The target was a GNAT family acetyltransferase from Oscillospiraceae.

Target sequence: MLWKKENKLKIRTAGVQDLETVSRIHALSWKTAYRGILPDDFLDQLSYRRWVAPLKDMMEQGLEIRVIEEEEKPFGCITFSAARDQAFAGWGEIVSFHLLLEARGKGYGRLLIQDAMRQLKEKGYSKIYLWVLEKNERARRFYEKNGFTWNGDRLEGEEGGRKVTDLRYVLSFPKTNLS

Starting binder: MSELERRIEEVMRTPQYKIIRRYLETEQEREEARRFMKRLIEEYGYTNPEEIAQYLLYFFFRV

The predicted pose of the binder on its target:
Amino acid sequence: MLWKKENKLKIRTAGVQDLETVSRIHALSWKTAYRGILPDDFLDQLSYRRWVAPLKDMMEQGLEIRVIEEEEKPFGCITFSAARDQAFAGWGEIVSFHLLLEARGKGYGRLLIQDAMRQLKEKGYSKIYLWVLEKNERARRFYEKNGFTWNGDRLEGEEGGRKVTDLRYVLSFPKTNLS
Amino acid sequence: MSELERRIEEVMRTPQYKIIRRYLETEQEREEARRFMKRLIEEYGYTNPEEIAQYLLYFFFRV
Repeated sequence: MLWKKENKLKIRTAGVQDLETVSRIHALSWKTAYRGILPDDFLDQLSYRRWVAPLKDMMEQGLEIRVIEEEEKPFGCITFSAARDQAFAGWGEIVSFHLLLEARGKGYGRLLIQDAMRQLKEKGYSKIYLWVLEKNERARRFYEKNGFTWNGDRLEGEEGGRKVTDLRYVLSFPKTNLS
Repeated sequence: MSELERRIEEVMRTPQYKIIRRYLETEQEREEARRFMKRLIEEYGYTNPEEIAQYLLYFFFRV
């Protein structure tokens, strides 16, 4: 029997030409991951293009976007930058992180977040943070398994007419030889 | 004009807010943003208008 072509799994940097795809991943992930947390009518009305403009604007300010693909089909994205909160100047931040529902159970989430952490460490950050919804217990366990811990910070707001609370999870990279 | 209203106006005059307001397409989103700015000022003690404006993006980008 012939050798079969290899399965092409890769993580790559997204450019402006990818923003409709990345925005669609955001929308689909919100519509699935936030059921029971955000109102159904709000989620149902989210446009697939809702994130195109804000992603473009943030890229102009240094946001990096990584996409995981299998055989050139995108299954997830993660975005990161320098910390947006001035009290955390000098930290890195994971700004958003989304997988398509069919990508679950394949280890793609772990690959993506570890790729972002490696990129942030290589840029010289020793500490990073993210904001995760308090009620998103699946995501909180995922981040805990990947070395993040809640630092006690809360951020309360409203989304779609519903009160929400975000928790700041933090991670320090090991073995920084500081003097 | 109240002190809170004056500070919210300072935020709304920043270049950061002028960009972000384009994404607040519904009255509900604009009201939620105003209440969030109030909370940042009164409850969390934020003082920098540009930083307050940038916090509005936290509700677009979640992990």

All structures and binding effects here are computed estimates that only experiments could confirm.

The first round changed Q to W at position 28 and F to L at position 61, and the predicted interaction suffered badly. The binder's F61 had nestled among target W51, P54, L55, M58, V95 and S96. Leucine kept only P54, and the binder shifted. W28 made no lasting contact, whereas Q28 had grazed target G160 and G161. Underfilling a largely hydrophobic pocket seemed the likelier problem, though the pair left that uncertain.

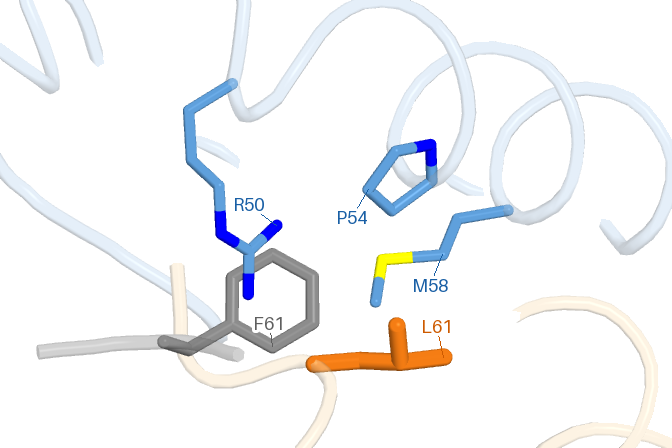
F to L at position 61 near target R50, P54 and M58, with the old binder overlaid on the new pose (old side chain gray, new orange, target blue). In every panel, a dashed line is a polar contact in that particular model; the description keeps to bonds found in a majority of the models.

With F to S at position 61 alone, the model showed much looser binding and could not place the binder reliably. A small polar serine presumably left the ring's pocket mostly empty.

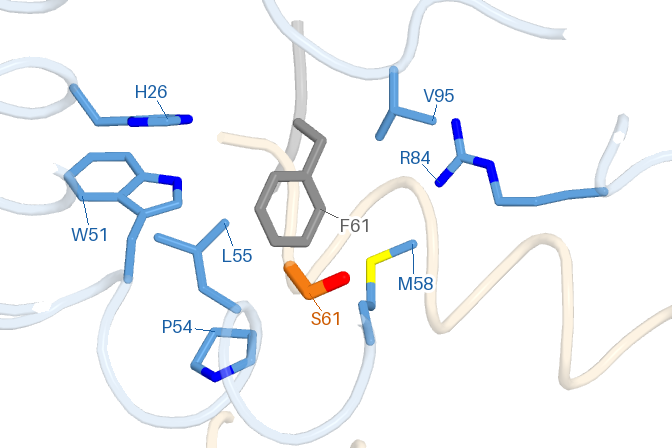
F to S at position 61, overlaid on the earlier pose, near target W51, P54, L55 and M58.

Q to F at position 54 seemed to hurt predicted binding. The glutamine had only brushed target Q61 and R84, and the ring settled against both, plus M58. However, binder Y55 lost its hydrogen bond and packing with target D85, bonding to W131 instead. The added bulk may have disturbed a well-placed neighbor.

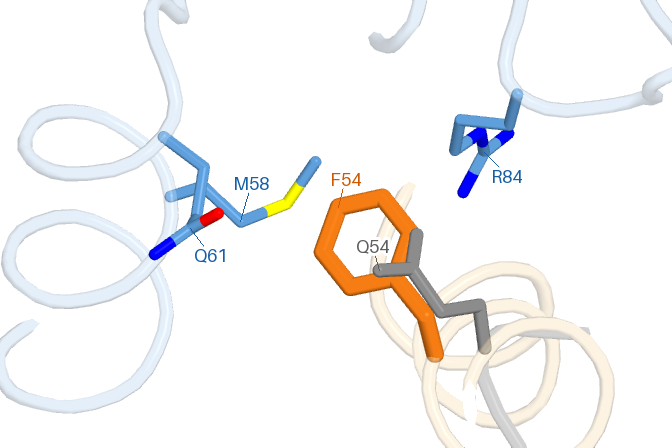
Q to F at position 54, with target M58, Q61 and R84.

According to the model, E to I at position 51 decreased binding. Despite sitting near the like-charged target D85, the glutamate had rested on Q86 and hydrogen-bonded to its backbone. Isoleucine could not form that bond and merely grazed target R84, while binder Y58 lost its hydrogen bond to target Y129.

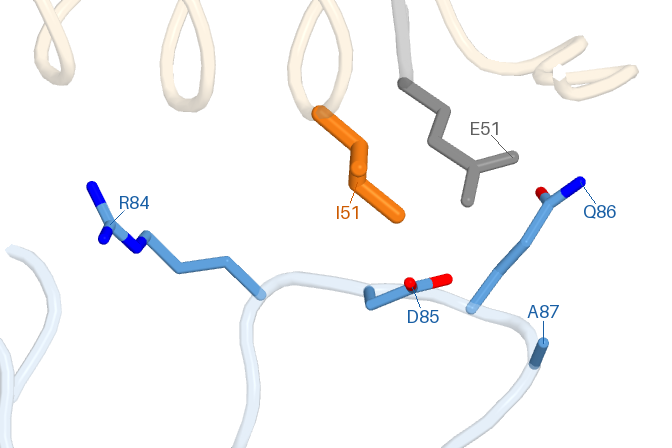
E to I at position 51, with target R84, D85 and Q86.

The predicted interaction suffered heavily in the variant with E to D at position 29 and F to H at position 59, and no dependable pose emerged. Binder E29 had formed a salt bridge with target R50, and F59 had lain against target G157, E159 and V164. Aspartate's shorter reach, histidine's polarity or both could have been responsible.

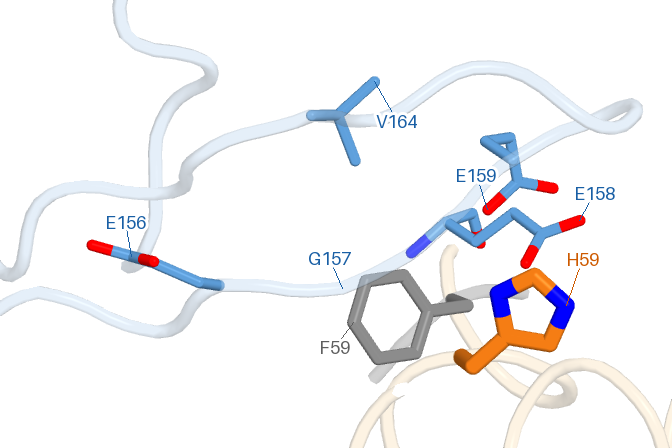
F to H at position 59, with target G157, E159 and V164.

Introducing F to N at position 61 gave looser predicted binding. Like leucine, asparagine retained only target P54. The binder moved, and its E29 lost the salt bridge to target R50. A short amide was apparently a poor replacement for a broad nonpolar ring.

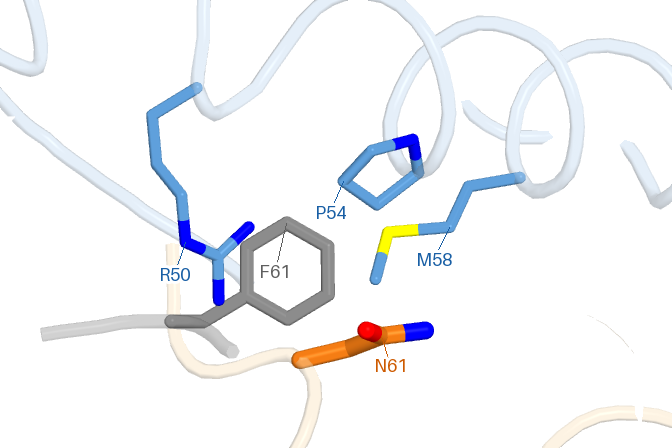
F to N at position 61 near target R50, P54 and M58, with the old binder overlaid on the new pose.

R to E at position 39 together with V to E at position 63 seemed very damaging to modelled binding, leaving no trustworthy pose. Binder R39 had hydrogen-bonded to the backbone of target E156, in an acidic stretch likely to repel glutamate. The terminal V63 had sat among target I94, S96, F97, L130, V132 and Y143, where burying a charged side chain would be costly. Either could have explained the result.

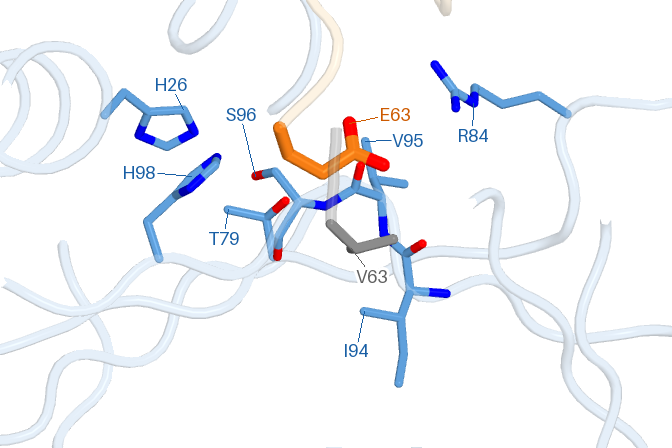
V to E at position 63, overlaid on the earlier pose, near target I94, V95 and S96.

In the model, E to K at position 29 sharply decreased binding. The salt bridge with target R50 gave way to two neighboring positive charges. The binder shifted, and its E32 lost contact with target E158 and G161. Repulsion was the natural explanation.

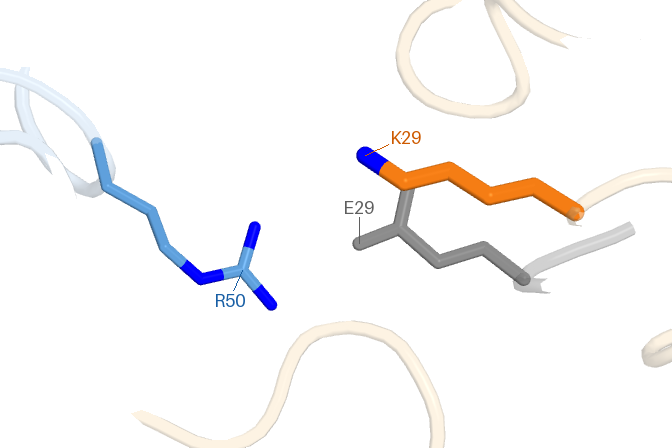
E to K at position 29, with target R50.

For the variant with Y to I at position 46 and V to I at position 63, the predicted interaction deteriorated severely, and the binder's placement was unresolved. Its Y46 had only skimmed target D85. Isoleucine may have overfilled the valine's pocket, but losing the tyrosine could also have mattered within the binder's own loop.

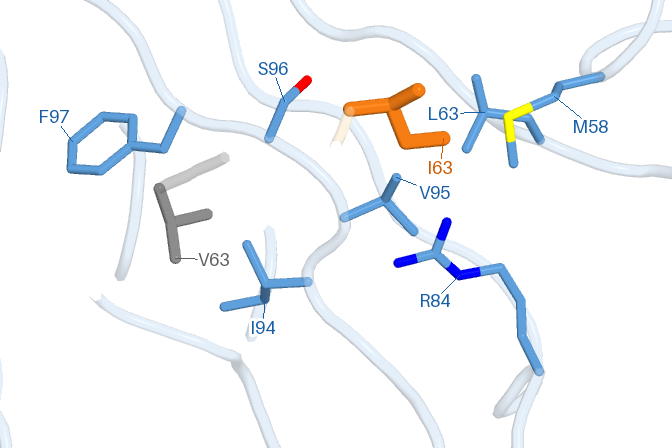
V to I at position 63, overlaid on the earlier pose, near target I94, S96 and F97.

With Y to R at position 23 and F to M at position 61, the model showed looser binding. R23 formed a salt bridge with target D57 in place of the tyrosine's hydrogen bond, but gave up packing on A53 and P54. M61 touched only target P54, and the pose moved again. That echoed leucine and suggested hydrophobicity alone was insufficient, although the arginine may have contributed.

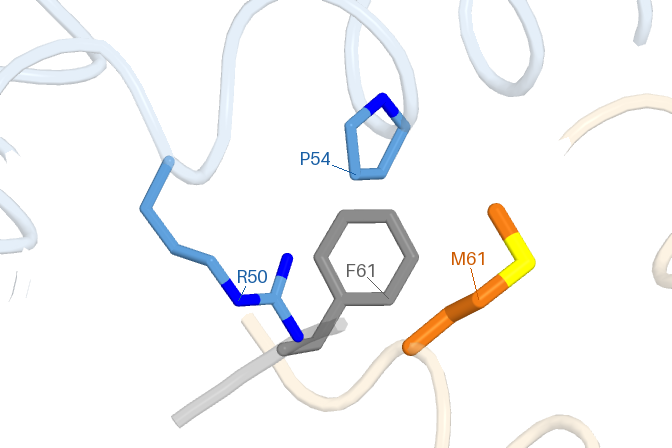
F to M at position 61 near target R50 and P54, with the old binder overlaid on the new pose.

L to F at position 40 with E to K at position 51 seemed to hurt predicted binding greatly. F40 pressed against target L155, which leucine had hardly reached, while binder F36 lost its hold there, perhaps through crowding. K51 formed no salt bridge with target D85 and, like isoleucine, forfeited the Q86 backbone bond.

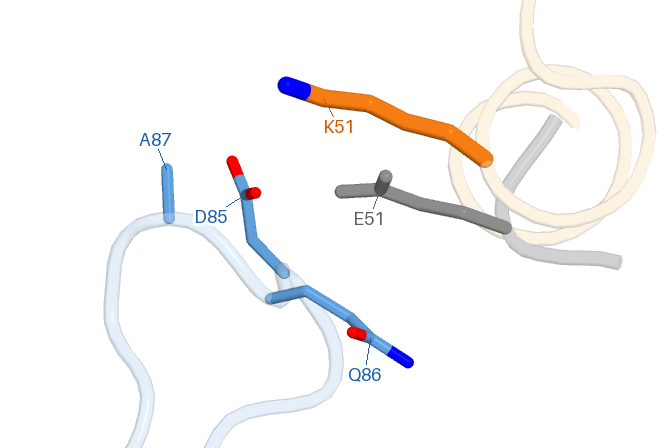
E to K at position 51, with target D85, Q86 and A87.

According to the model, Y to F at position 44 reduced binding. The ring still leaned on target L155, but without the hydroxyl, the hydrogen bonds to the backbone of R154 and E156 disappeared. This edge of a target strand appeared to need a polar partner.

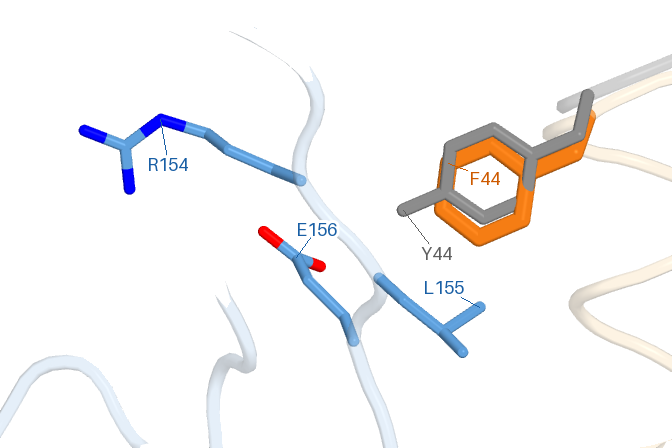
Y to F at position 44, with target R154, L155 and E156.

The predicted interaction suffered greatly with Q to E at position 28, which yielded no convincing pose. The glutamine's faint contact with target G160 and G161 did not explain so large an effect. One possibility was repulsion from the nearby target E158 and E159.

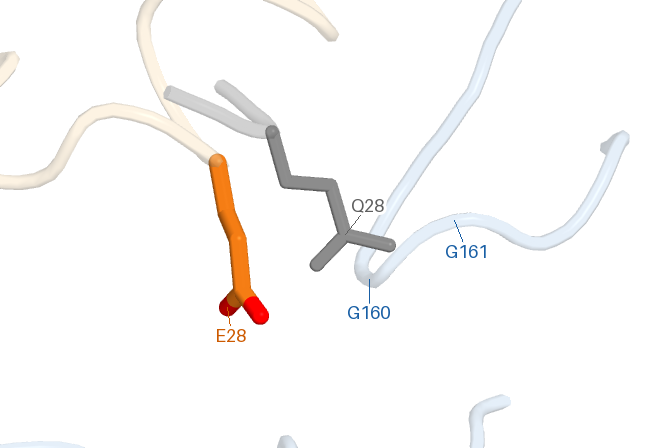
Q to E at position 28, with target G160 and G161.

Introducing F to L at position 60 loosened modelled binding. The residue's backbone hydrogen bond to target W51 survived, but its packing against R50 did not, which plausibly accounted for the decline. The starting design was still the baseline.

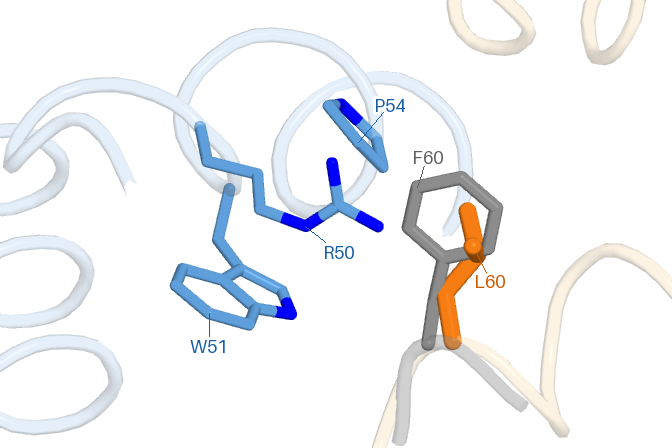
F to L at position 60, with target R50, W51 and P54.

Q to K at position 16 with Y to R at position 44 seemed to help predicted binding, and the pair became the baseline. Neither residue at binder position 16 made steady contact with the target. R44 gave up target L155 and the E156 backbone but, unlike phenylalanine, kept a hydrogen bond to the R154 backbone. Both substitutions added positive charge, which may have suited the acidic target surface, though neither was tested alone.

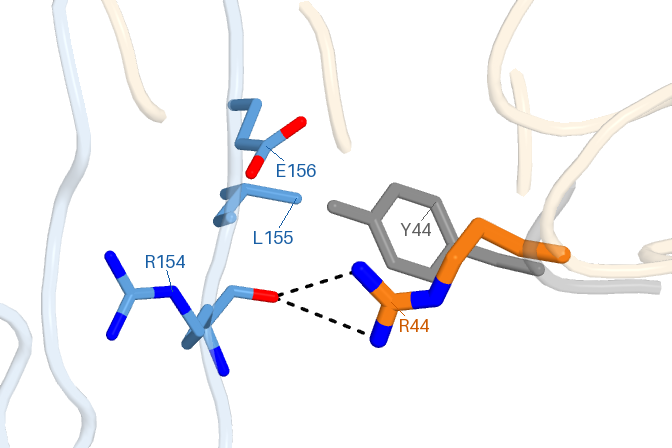
Y to R at position 44, with target R154, L155 and E156.

On that baseline, the model indicated that L to T at position 57 increased binding, and it was carried forward. Threonine traded leucine's packing on target M58 for a hydrogen bond to R84. Binder R44 also gained a salt bridge with target D153, and binder V63 a backbone bond with target W131, although binder Y23 lost its bond to target D57. A small polar side chain apparently let the binder seat better.

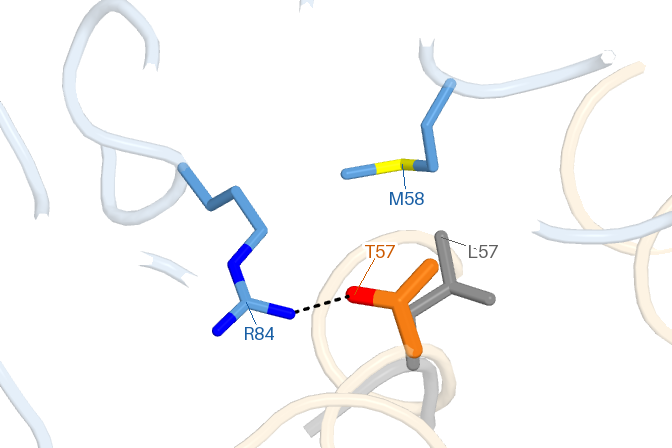
L to T at position 57, with target M58 and R84.

The predicted interaction benefited from F to I at position 60 with V to A at position 63, and both were kept. I60 lost target R50 but retained P54 and the backbone bond to W51. A63 touched fewer target residues than valine had, yet held on to L130, Y143 and the W131 backbone bond, and its own backbone gained a hydrogen bond to Y143. A smaller terminal residue may have eased a tight fit, but the credit could not be divided.

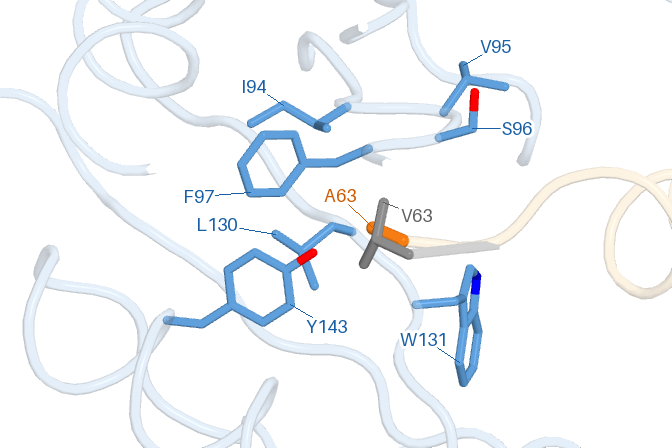
V to A at position 63, with target L130, W131 and Y143.

That design was the best overall, with a confidently modelled interface and far better predicted binding than the start. It carried K16, R44, T57, I60 and A63.

Final binder: MSELERRIEEVMRTPKYKIIRRYLETEQEREEARRFMKRLIEERGYTNPEEIAQYLTYFIFRA

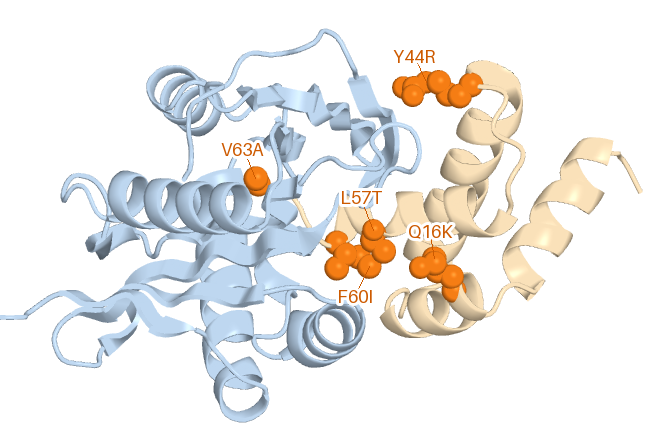
The whole final complex, with the target pale blue, the binder pale orange and side chains differing from the start as orange spheres.

For this target, the predictions favored a binder anchored by its C-terminal end. There, F61 filled the pocket around target W51, L55 and M58, while Y55, Y58 and F59 covered target D85, W131, L155 and V164. Binder R62 paired with target E159 and D166, and I60 and a small A63 made backbone hydrogen bonds. Around this core, the predictions preferred glutamate at binder position 29 opposite target R50, a hydrogen-bond donor at 44 for the target's R154 backbone, glutamate at 51 by target Q86, and threonine at 57 by target R84. They argued against replacing the ring at 61, positive charge at 29, negative charge at 28, a bulky ring at 54 and, less certainly, anything larger than valine at 63.